# Stepwise changes to a minibinder against nucleoside 2-deoxyribosyltransferase

The target is a nucleoside 2-deoxyribosyltransferase from Pseudomonadota.

Target sequence: MNPASSPAPKPFTLYLAGYDVFRPDAVAHGEHLKRLCARYGLQGLYPLDKAGPAGLDGPELAAWIYRANVALIRQADGVIANLNPFRGAEPDSGTAFEVGYAVALGKPVWAYTSVAASIVEQVAVATSADGGMHLDAEGYTVEDFGMNLNLMLACSATIVAGDVQACLARIVRDLGSRT

Starting binder sequence: MKKFKEKVESLSEEEKEDLYFELMEEFMSLLKDLVKEGKTEEAAEIVELFRIEIGKAPLDEELIKTKEFIDYLKSIK

In silico complex, binder last:
């Protein structure tokens, strides 16, 4: 990975993707995440940093938020994504979309999850006698690549087992790499 | 509460941030328990109040208020 910094000392800027925007303390949490990024010499861009125009609600506000968030991804040098399970075993679908969007733009993505268990260990309830087939509780087959996230996410992002601080430390290490 | 306020005053800014993350994990856990017990209206009202109280507070005040909400949640379990 090429360093994002120029000769002028500008911090590498990260879009902060995650279901964190649904926390009771979503706004305050965003400020904490940005200060945490600054502690690592990085700059955070948080989805709730901009209020929508006055008078927007419903689908119109949702469309505005969508455009604002993708604009922040385009502005950022990379993405840090919270891919912990949200409303089920899978990560937040909006976050997964933002990962894919950043990847399509050629931007690096780092993601964190506290779940180290493979997808099979997380969701499989039935396994064939030879171990070659796993089913979930709904009877769907379960991917078995020894990964803790869906292959589209696990193959497109650097996955860190741990919390946001562990992920930020990995980002700094990767940005410092020359080879 | 008096000892907690003294603790907060003794912490560095980085330690205060770490404490905030710890308190929020506890708050979320207690909130989840309330929802699982079927006390969903109470949980929603608590979240509404929490967002108002916390959203613009300085870090020390965020810590104190979050602790107060945690103590309240424990008192109604």
């Amino acid at each position: 990975m090429n360093p994002a910094s120029s000769p002028a000392p500008k911090p590498f800027t990260l879009y902060l993707a995650g279901y964190d925007v649904f926390r009771p303390d979503a706004v305050a949490h965003g400020e904490h995440l940005k200060r945490l990024c600054a502690r690592y010499g990085l700059q955070g861009l948080y989805p709730l940093d901009k209020a929508g125009p006055a008078g927007l609600d419903g689908p119109e506000l949702a469309a505005w938020i969508y455009r604002a968030n993708v604009a922040l991804i385009r502005q950022a040098d990379g993405v840090i994504a919270n891919l912990n399970p949200f409303r089920g075993a899978e990560p937040d679908s909006g976050t997964a979309f933002e990962v894919g969007y950043a990847v399509a733009l050629g931007k690096p993505v780092w993601a964190y999850t506290s779940v180290a268990a493979s997808i099979v260990e997380q969701v499989a309830v039935a396994t064939s006698a030879d171990g070659g087939m796993h089913l979930d509780a709904e009877g769907y087959t379960v991917e078995d690549f020894g990964m803790n996230l869906n292959l589209m996410l696990a193959c497109s992002a650097t996955i860190v087992a741990g919390d946001v601080q562990a992920c930020l430390a990995r980002i700094v290490r990767d940005l410092g790499s020359r080879t | 509460m008096k000892k907690f306020k003294e603790k907060v005053e003794s912490l560095s800014e980085e330690e205060k941030e770490d404490l905030y993350f710890e308190l929020m994990e506890e708050f979320m856990s207690l909130l989840k328990d309330l929802v699982k017990e079927g006390k969903t209206e109470e949980a929603a009202e608590i979240v509404e109040l929490f967002r108002i109280e916390i959203g613009k507070a300085p870090l020390d005040e965020e810590l104190i208020k979050t602790k107060e909400f945690i103590d309240y949640l424990k008192s109604i379990k």

All structures and binding outcomes described here come from computational prediction, and none has been measured.

## Step 1. E14D

E14, in the binder's second helix, lies against target R39 and forms a salt bridge with it. What is modeled here is E14D, and it appears to leave binding about the same as in the starting design, which serves as the reference.

The shorter aspartate keeps both interactions and adds a backbone hydrogen bond to R39. Either acid seems able to reach this arginine. The change is not carried forward.

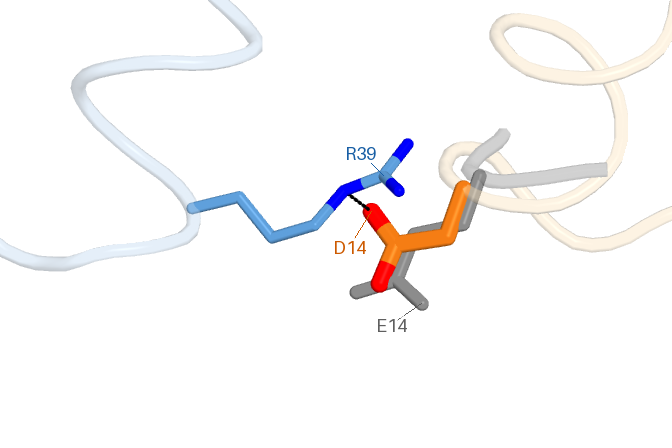
Binder change E14D beside target R39, with the old side chain in gray, the new one in orange and the target in blue. Throughout, dashed lines are the polar contacts of just the one model drawn; the text follows the consensus of the predictions, so the two can differ.

## Step 2. Y20E + M24E + E62I

In helix 2, binder Y20 hydrogen-bonds to target D25 and rests on target H32, while binder M24 touches the same aspartate. Binder E62, in helix 4, hydrogen-bonds to H32. With Y20E + M24E + E62I, the predicted binding is looser than that of the reference.

The binder can no longer be placed reliably on the target. Two new carboxylates near target D25 could repel it, and isoleucine cannot supply the hydrogen bond to H32, but these effects cannot be separated. The reference stands.

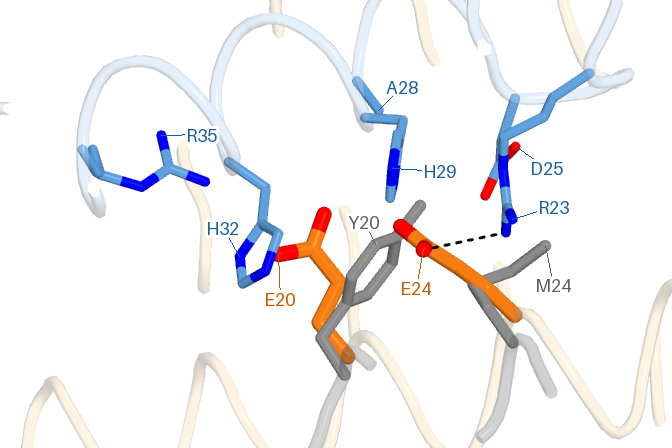
Binder changes M24E and Y20E, with target R23, D25, A28, H29, H32 and R35.

## Step 3. E62K

This change reverses the charge of binder E62, the hydrogen-bond partner of target H32. The binder bearing E62K is predicted to underperform the reference.

Again the model finds no dependable binding position. Lysine cannot accept a hydrogen bond as glutamate does, and its positive charge may be unwelcome in a region that includes target R35. E62 stays.

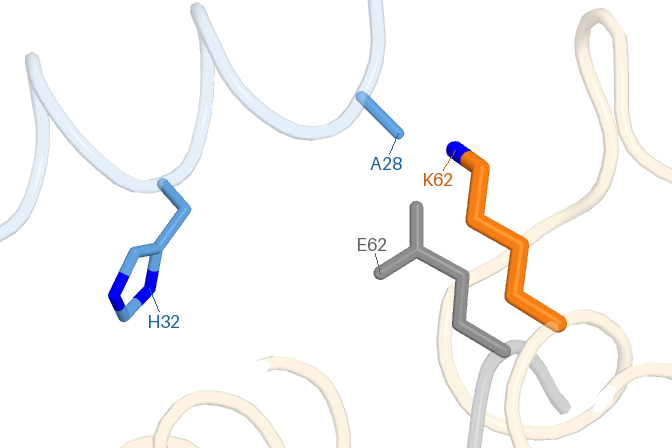
Binder change E62K, with target A28 and H32.

## Step 4. E17D

Binder E17, in helix 2, hydrogen-bonds to target H32, forms a salt bridge with target R35 and lies against both. E17D is likely an improvement in predicted binding.

D17 keeps the hydrogen bond and the salt bridge with less side-chain packing, and binder E62 now settles against H32. A shorter acid may make the same polar interactions while giving up less flexibility. This design becomes the reference.

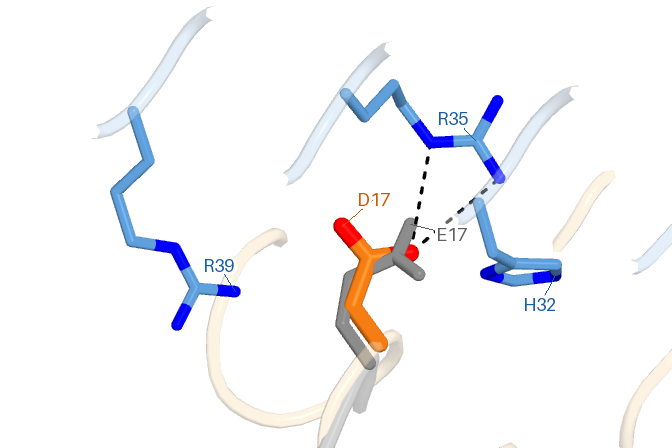
Binder change E17D, with target H32, R35 and R39.

## Step 5. E62S

Binder E62 now both rests on target H32 and hydrogen-bonds to it. The model of E62S suggests impaired binding.

Serine makes no lasting contact with the target, and the binder shifts. Binder Y20 comes away from H32, and binder R51 loses a hydrogen bond to the backbone of target P24. Together with E62K, this suggests that glutamate helps hold this particular arrangement in place. The reference is unchanged.

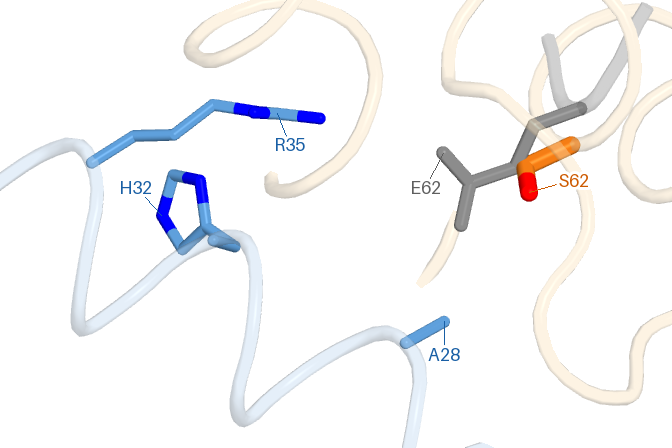
Binder change E62S, with target A28, H32 and R35.

## Step 6. F21E

The ring of binder F21, in helix 2, lies against target H29 and H32. For F21E, the computed binding is roughly on par with the reference.

E21 forms a salt bridge with target R23, hydrogen-bonds to H29 and still touches H32, but it also comes close to the like charge of target D25. Binder Y20 trades contact with H32 for target A28. The salt bridge from binder E14 to target R39 and the hydrogen bond from binder R51 to target P24 disappear. Gains and losses seem to cancel, and F21 is retained.

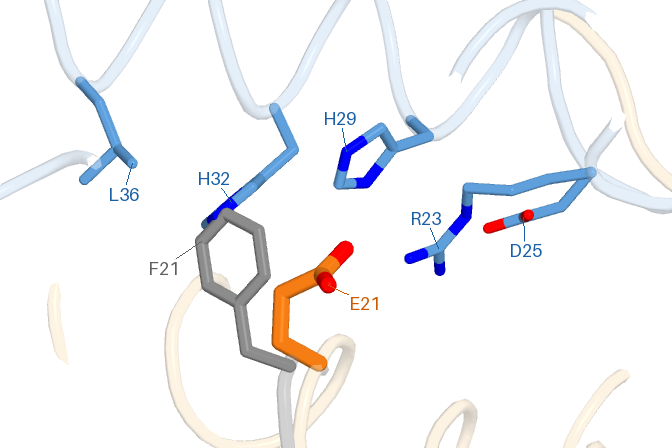
Binder change F21E, with target R23, D25, H29, H32 and L36.

## Step 7. E25D + T40S + E62I

Binder E25 in helix 2 and T40 in helix 3 have no persistent target contacts, whereas E62 engages target H32. The binder bearing E25D + T40S + E62I is expected to bind less well than the reference.

The new residues at binder positions 25 and 40 also stay clear of the target. I62 only grazes target A28, and binder F21 loses contact with H32. Weaker engagement of that histidine is a plausible cause, although no single change is isolated. None is kept.

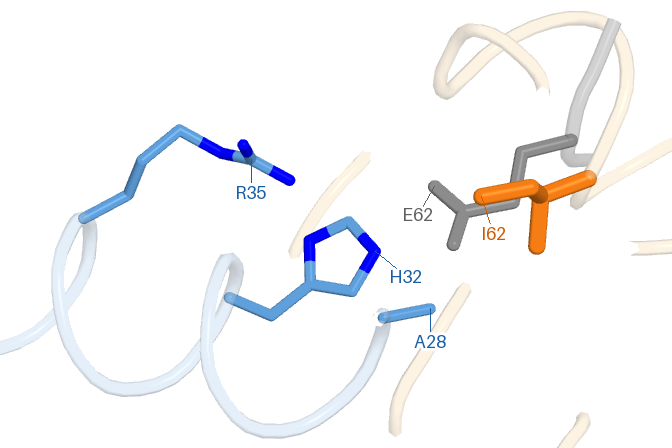
Binder change E62I, with target A28, H32 and R35.

## Step 8. Y20R + F50M + E62V

Binder Y20 links target D25 and H32, binder F50 in helix 3 covers target P24 and D25, and binder E62 holds H32. Y20R + F50M + E62V is likely a gain in predicted affinity.

The binder moves to a new position. R20 forms a salt bridge with target D25, lies along target A28 and H29, and hydrogen-bonds to H29, despite the nearby positive charge of target R23. M50 only brushes P24, and V62 only brushes A28.

Elsewhere, binder D17 gains contact with H32, binder M24 gains P24, and binder F21 leaves H32 for R23. Binder D18 loses its salt bridge to target R39, and binder R51 its hydrogen bond to P24. The interactions of R20 may compensate for the loss of E62, but the result belongs to the three changes together. All are carried into the new reference.

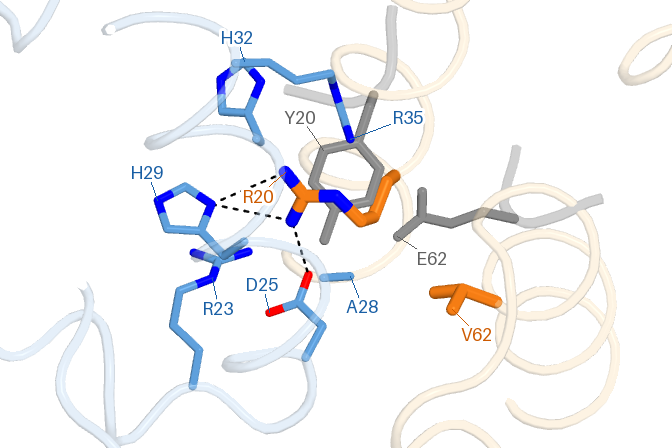
Binder changes Y20R and E62V, with target R23, D25, A28, H29, H32 and R35.

## Step 9. R20K

Binder R20 pairs with target D25 and contacts target A28 and H29. What is modeled here is R20K, which preserves the charge, and it appears to impair binding severely.

Lysine keeps the salt bridge but rests on target H32, giving up A28 and H29. Binder F21 returns from target R23 to H32, and renewed contacts with target R35 and R39 do not compensate. Positive charge alone is evidently insufficient: arginine's flat guanidinium group, with several hydrogen-bond donors, probably lets it serve D25 and H29 at once. R20 stays.

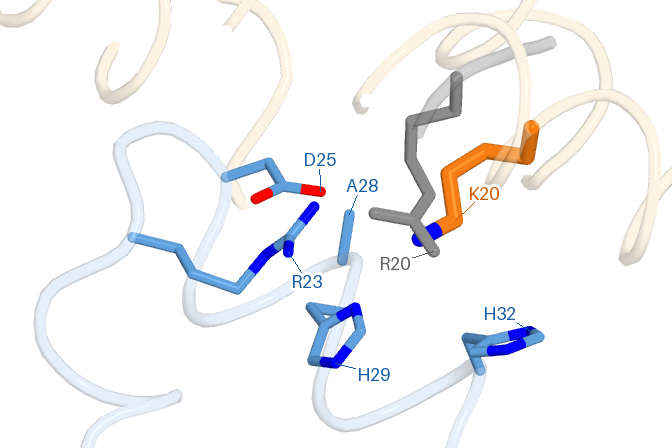
Binder change R20K, with target R23, D25, A28, H29 and H32.

## Step 10. F27W + R51E + I54M

Binder F27, in helix 2, lightly touches target P24. In helix 3, binder R51 lies against that proline and hydrogen-bonds to the backbone of target R23, while binder I54 touches target D25. With F27W + R51E + I54M, the predicted binding is far looser than that of the reference.

W27 makes fuller contact with P24, but E51 scarcely reaches it and M54 has no stable target contact. The binder shifts, separating its R20 from target H29 and its F21 from R23, though its D18 regains target R39. Glutamate cannot donate a side-chain hydrogen bond to a backbone carbonyl, which may contribute, but the blame cannot be assigned to one change. All three are dropped.

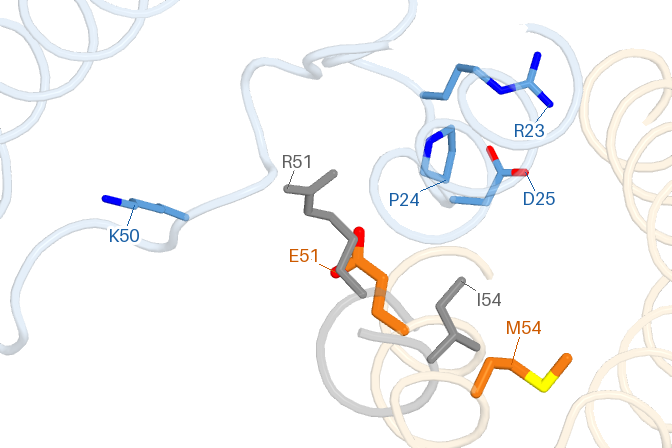
Binder changes R51E and I54M, with target R23, P24, D25 and K50.

## Step 11. E25D

In the current reference, binder E25 forms a salt bridge with target R23. The binder bearing E25D is predicted to underperform the reference by a wide margin.

The aspartate makes no lasting target contact. Binder R20 loses its hydrogen bond to target H29, and binder F21 moves from R23 to target H32, although binder R51 gains a hydrogen bond to the backbone of target V21. The shortening that suits position 17 probably leaves this acid unable to reach R23, and the neighboring interactions suffer too. E25 is retained.

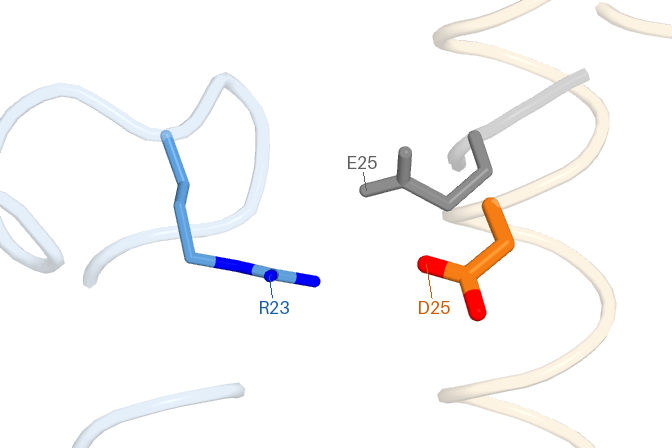
Binder change E25D, with target R23.

## Step 12. S29A

Binder S29, in helix 2, has no regular contact with the target. S29A is likely a wash for predicted binding.

Alanine makes no contact either. It generally favors a helix more than serine does, but no binding benefit emerges here, and the reference stands.

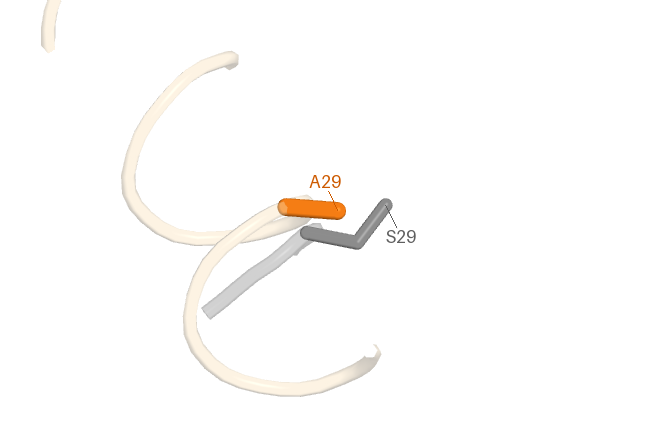
Binder change S29A, with no target residue near enough to be drawn.

## Step 13. F21H

Binder F21 now lies against target R23 and H29. The model of F21H points to weaker binding.

Histidine only skims R23, and binder E25 loses its salt bridge to that arginine. The smaller, mostly neutral ring seems to offer neither the packing of phenylalanine nor a charge attraction in its place. The change is discarded.

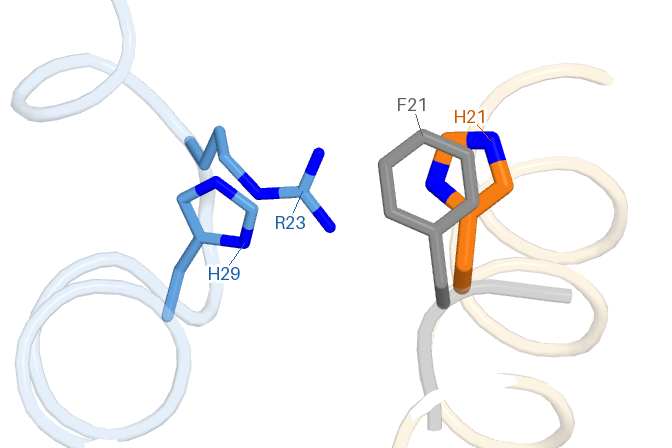
Binder change F21H, with target R23 and H29.

## Step 14. D17G

Binder D17 touches and hydrogen-bonds to target H32 and forms a salt bridge with target R35. For D17G, the computed binding is much looser than that of the reference.

No convincing bound arrangement is found. Glycine removes the carboxylate that both glutamate and aspartate provide, and it may also destabilize helix 2. This position appears to be an anchor, and D17 stays.

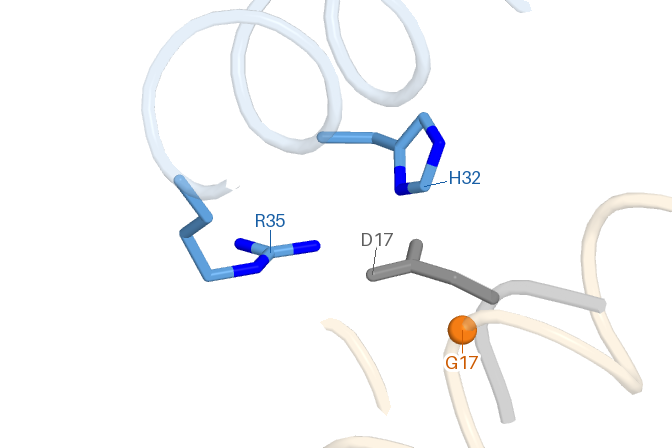
Binder change D17G, with target H32 and R35.

## Step 15. F21E

The change from step 6 is now made in a binder carrying R20, M50 and V62, where F21 contacts target R23 and H29. The binder bearing F21E is predicted to outperform the reference.

E21 forms a salt bridge with R23, taking over from binder E25. Unlike in step 6, it has no close approach to target D25, which is now paired with binder R20. That difference may explain why a previously neutral change helps: the value of a charge depends on its neighbors. This design becomes the reference.

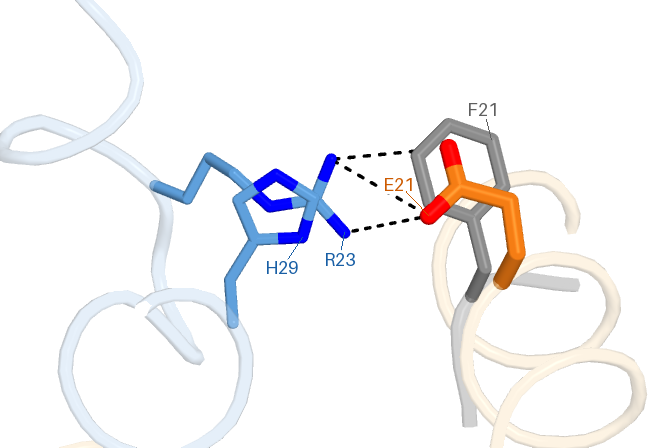
Binder change F21E, with target R23 and H29.

## Step 16. G55N

Binder G55 sits in a loop and makes glancing contact with target V27. G55N is likely to make little difference to predicted binding.

Asparagine rests more fully against V27, but a polar side chain may gain little from this nonpolar neighbor. The change is not adopted.

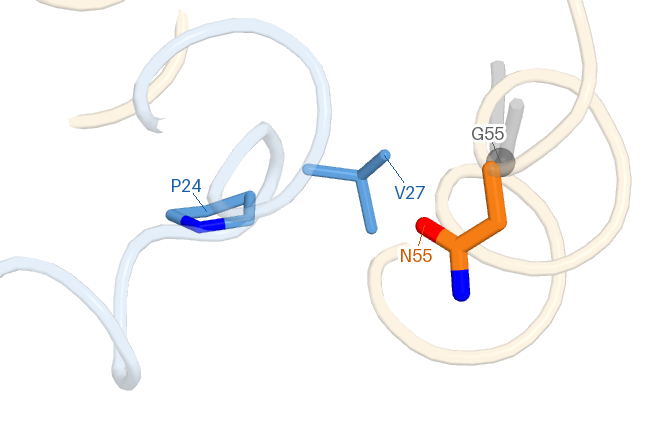
Binder change G55N, with target P24 and V27.

## What the predictions favor

The best design is that of step 15, which carries E17D + Y20R + F21E + F50M + E62V. It is predicted to bind far better than the starting design, with a confidently modeled interface.

Final binder sequence: MKKFKEKVESLSEEEKDDLREELMEEFMSLLKDLVKEGKTEEAAEIVELMRIEIGKAPLDEVLIKTKEFIDYLKSIK

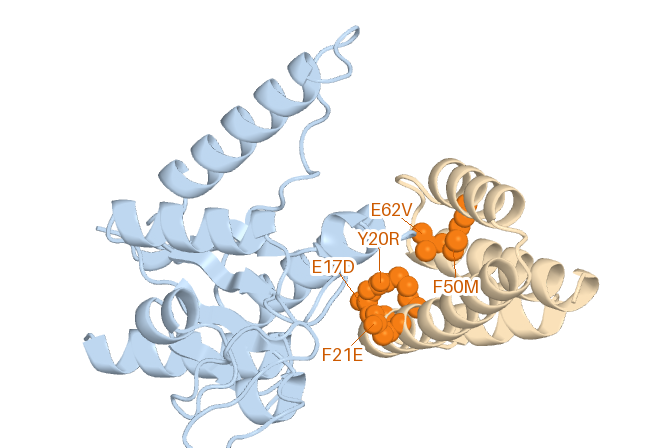
The final complex, with the target in pale blue, the binder in pale orange and the side chains that differ from the start as orange spheres.

The predictions favor a set of well-placed charges along binder helix 2. Position 17 needs an acid, preferably aspartate, for target H32 and R35, and binder E13 also pairs with R35. Position 20 favors arginine, which engages target D25, A28 and H29. With that arginine present, glutamate at position 21 is the preferred partner for target R23.

Beside these charges, the target's P24 and D25 loop is covered largely by nonpolar side chains. Binder M24, F27, M28 and V47 surround the proline, M24 and I54 touch the aspartate, and R51 rests on the proline while hydrogen-bonding to the backbone of R23. Binder V62 lies against target A28. The individual contributions of these residues remain unresolved.

The predictions argue against glycine at binder position 17, lysine at 20 and histidine at 21. They also disfavor shortening E25 while it holds target R23, or replacing E62 with lysine or serine while it holds target H32. The changes tried at positions 14, 29 and 55 offer little. At this site, the models favor side chains with the right reach and hydrogen-bonding geometry as well as the right charge.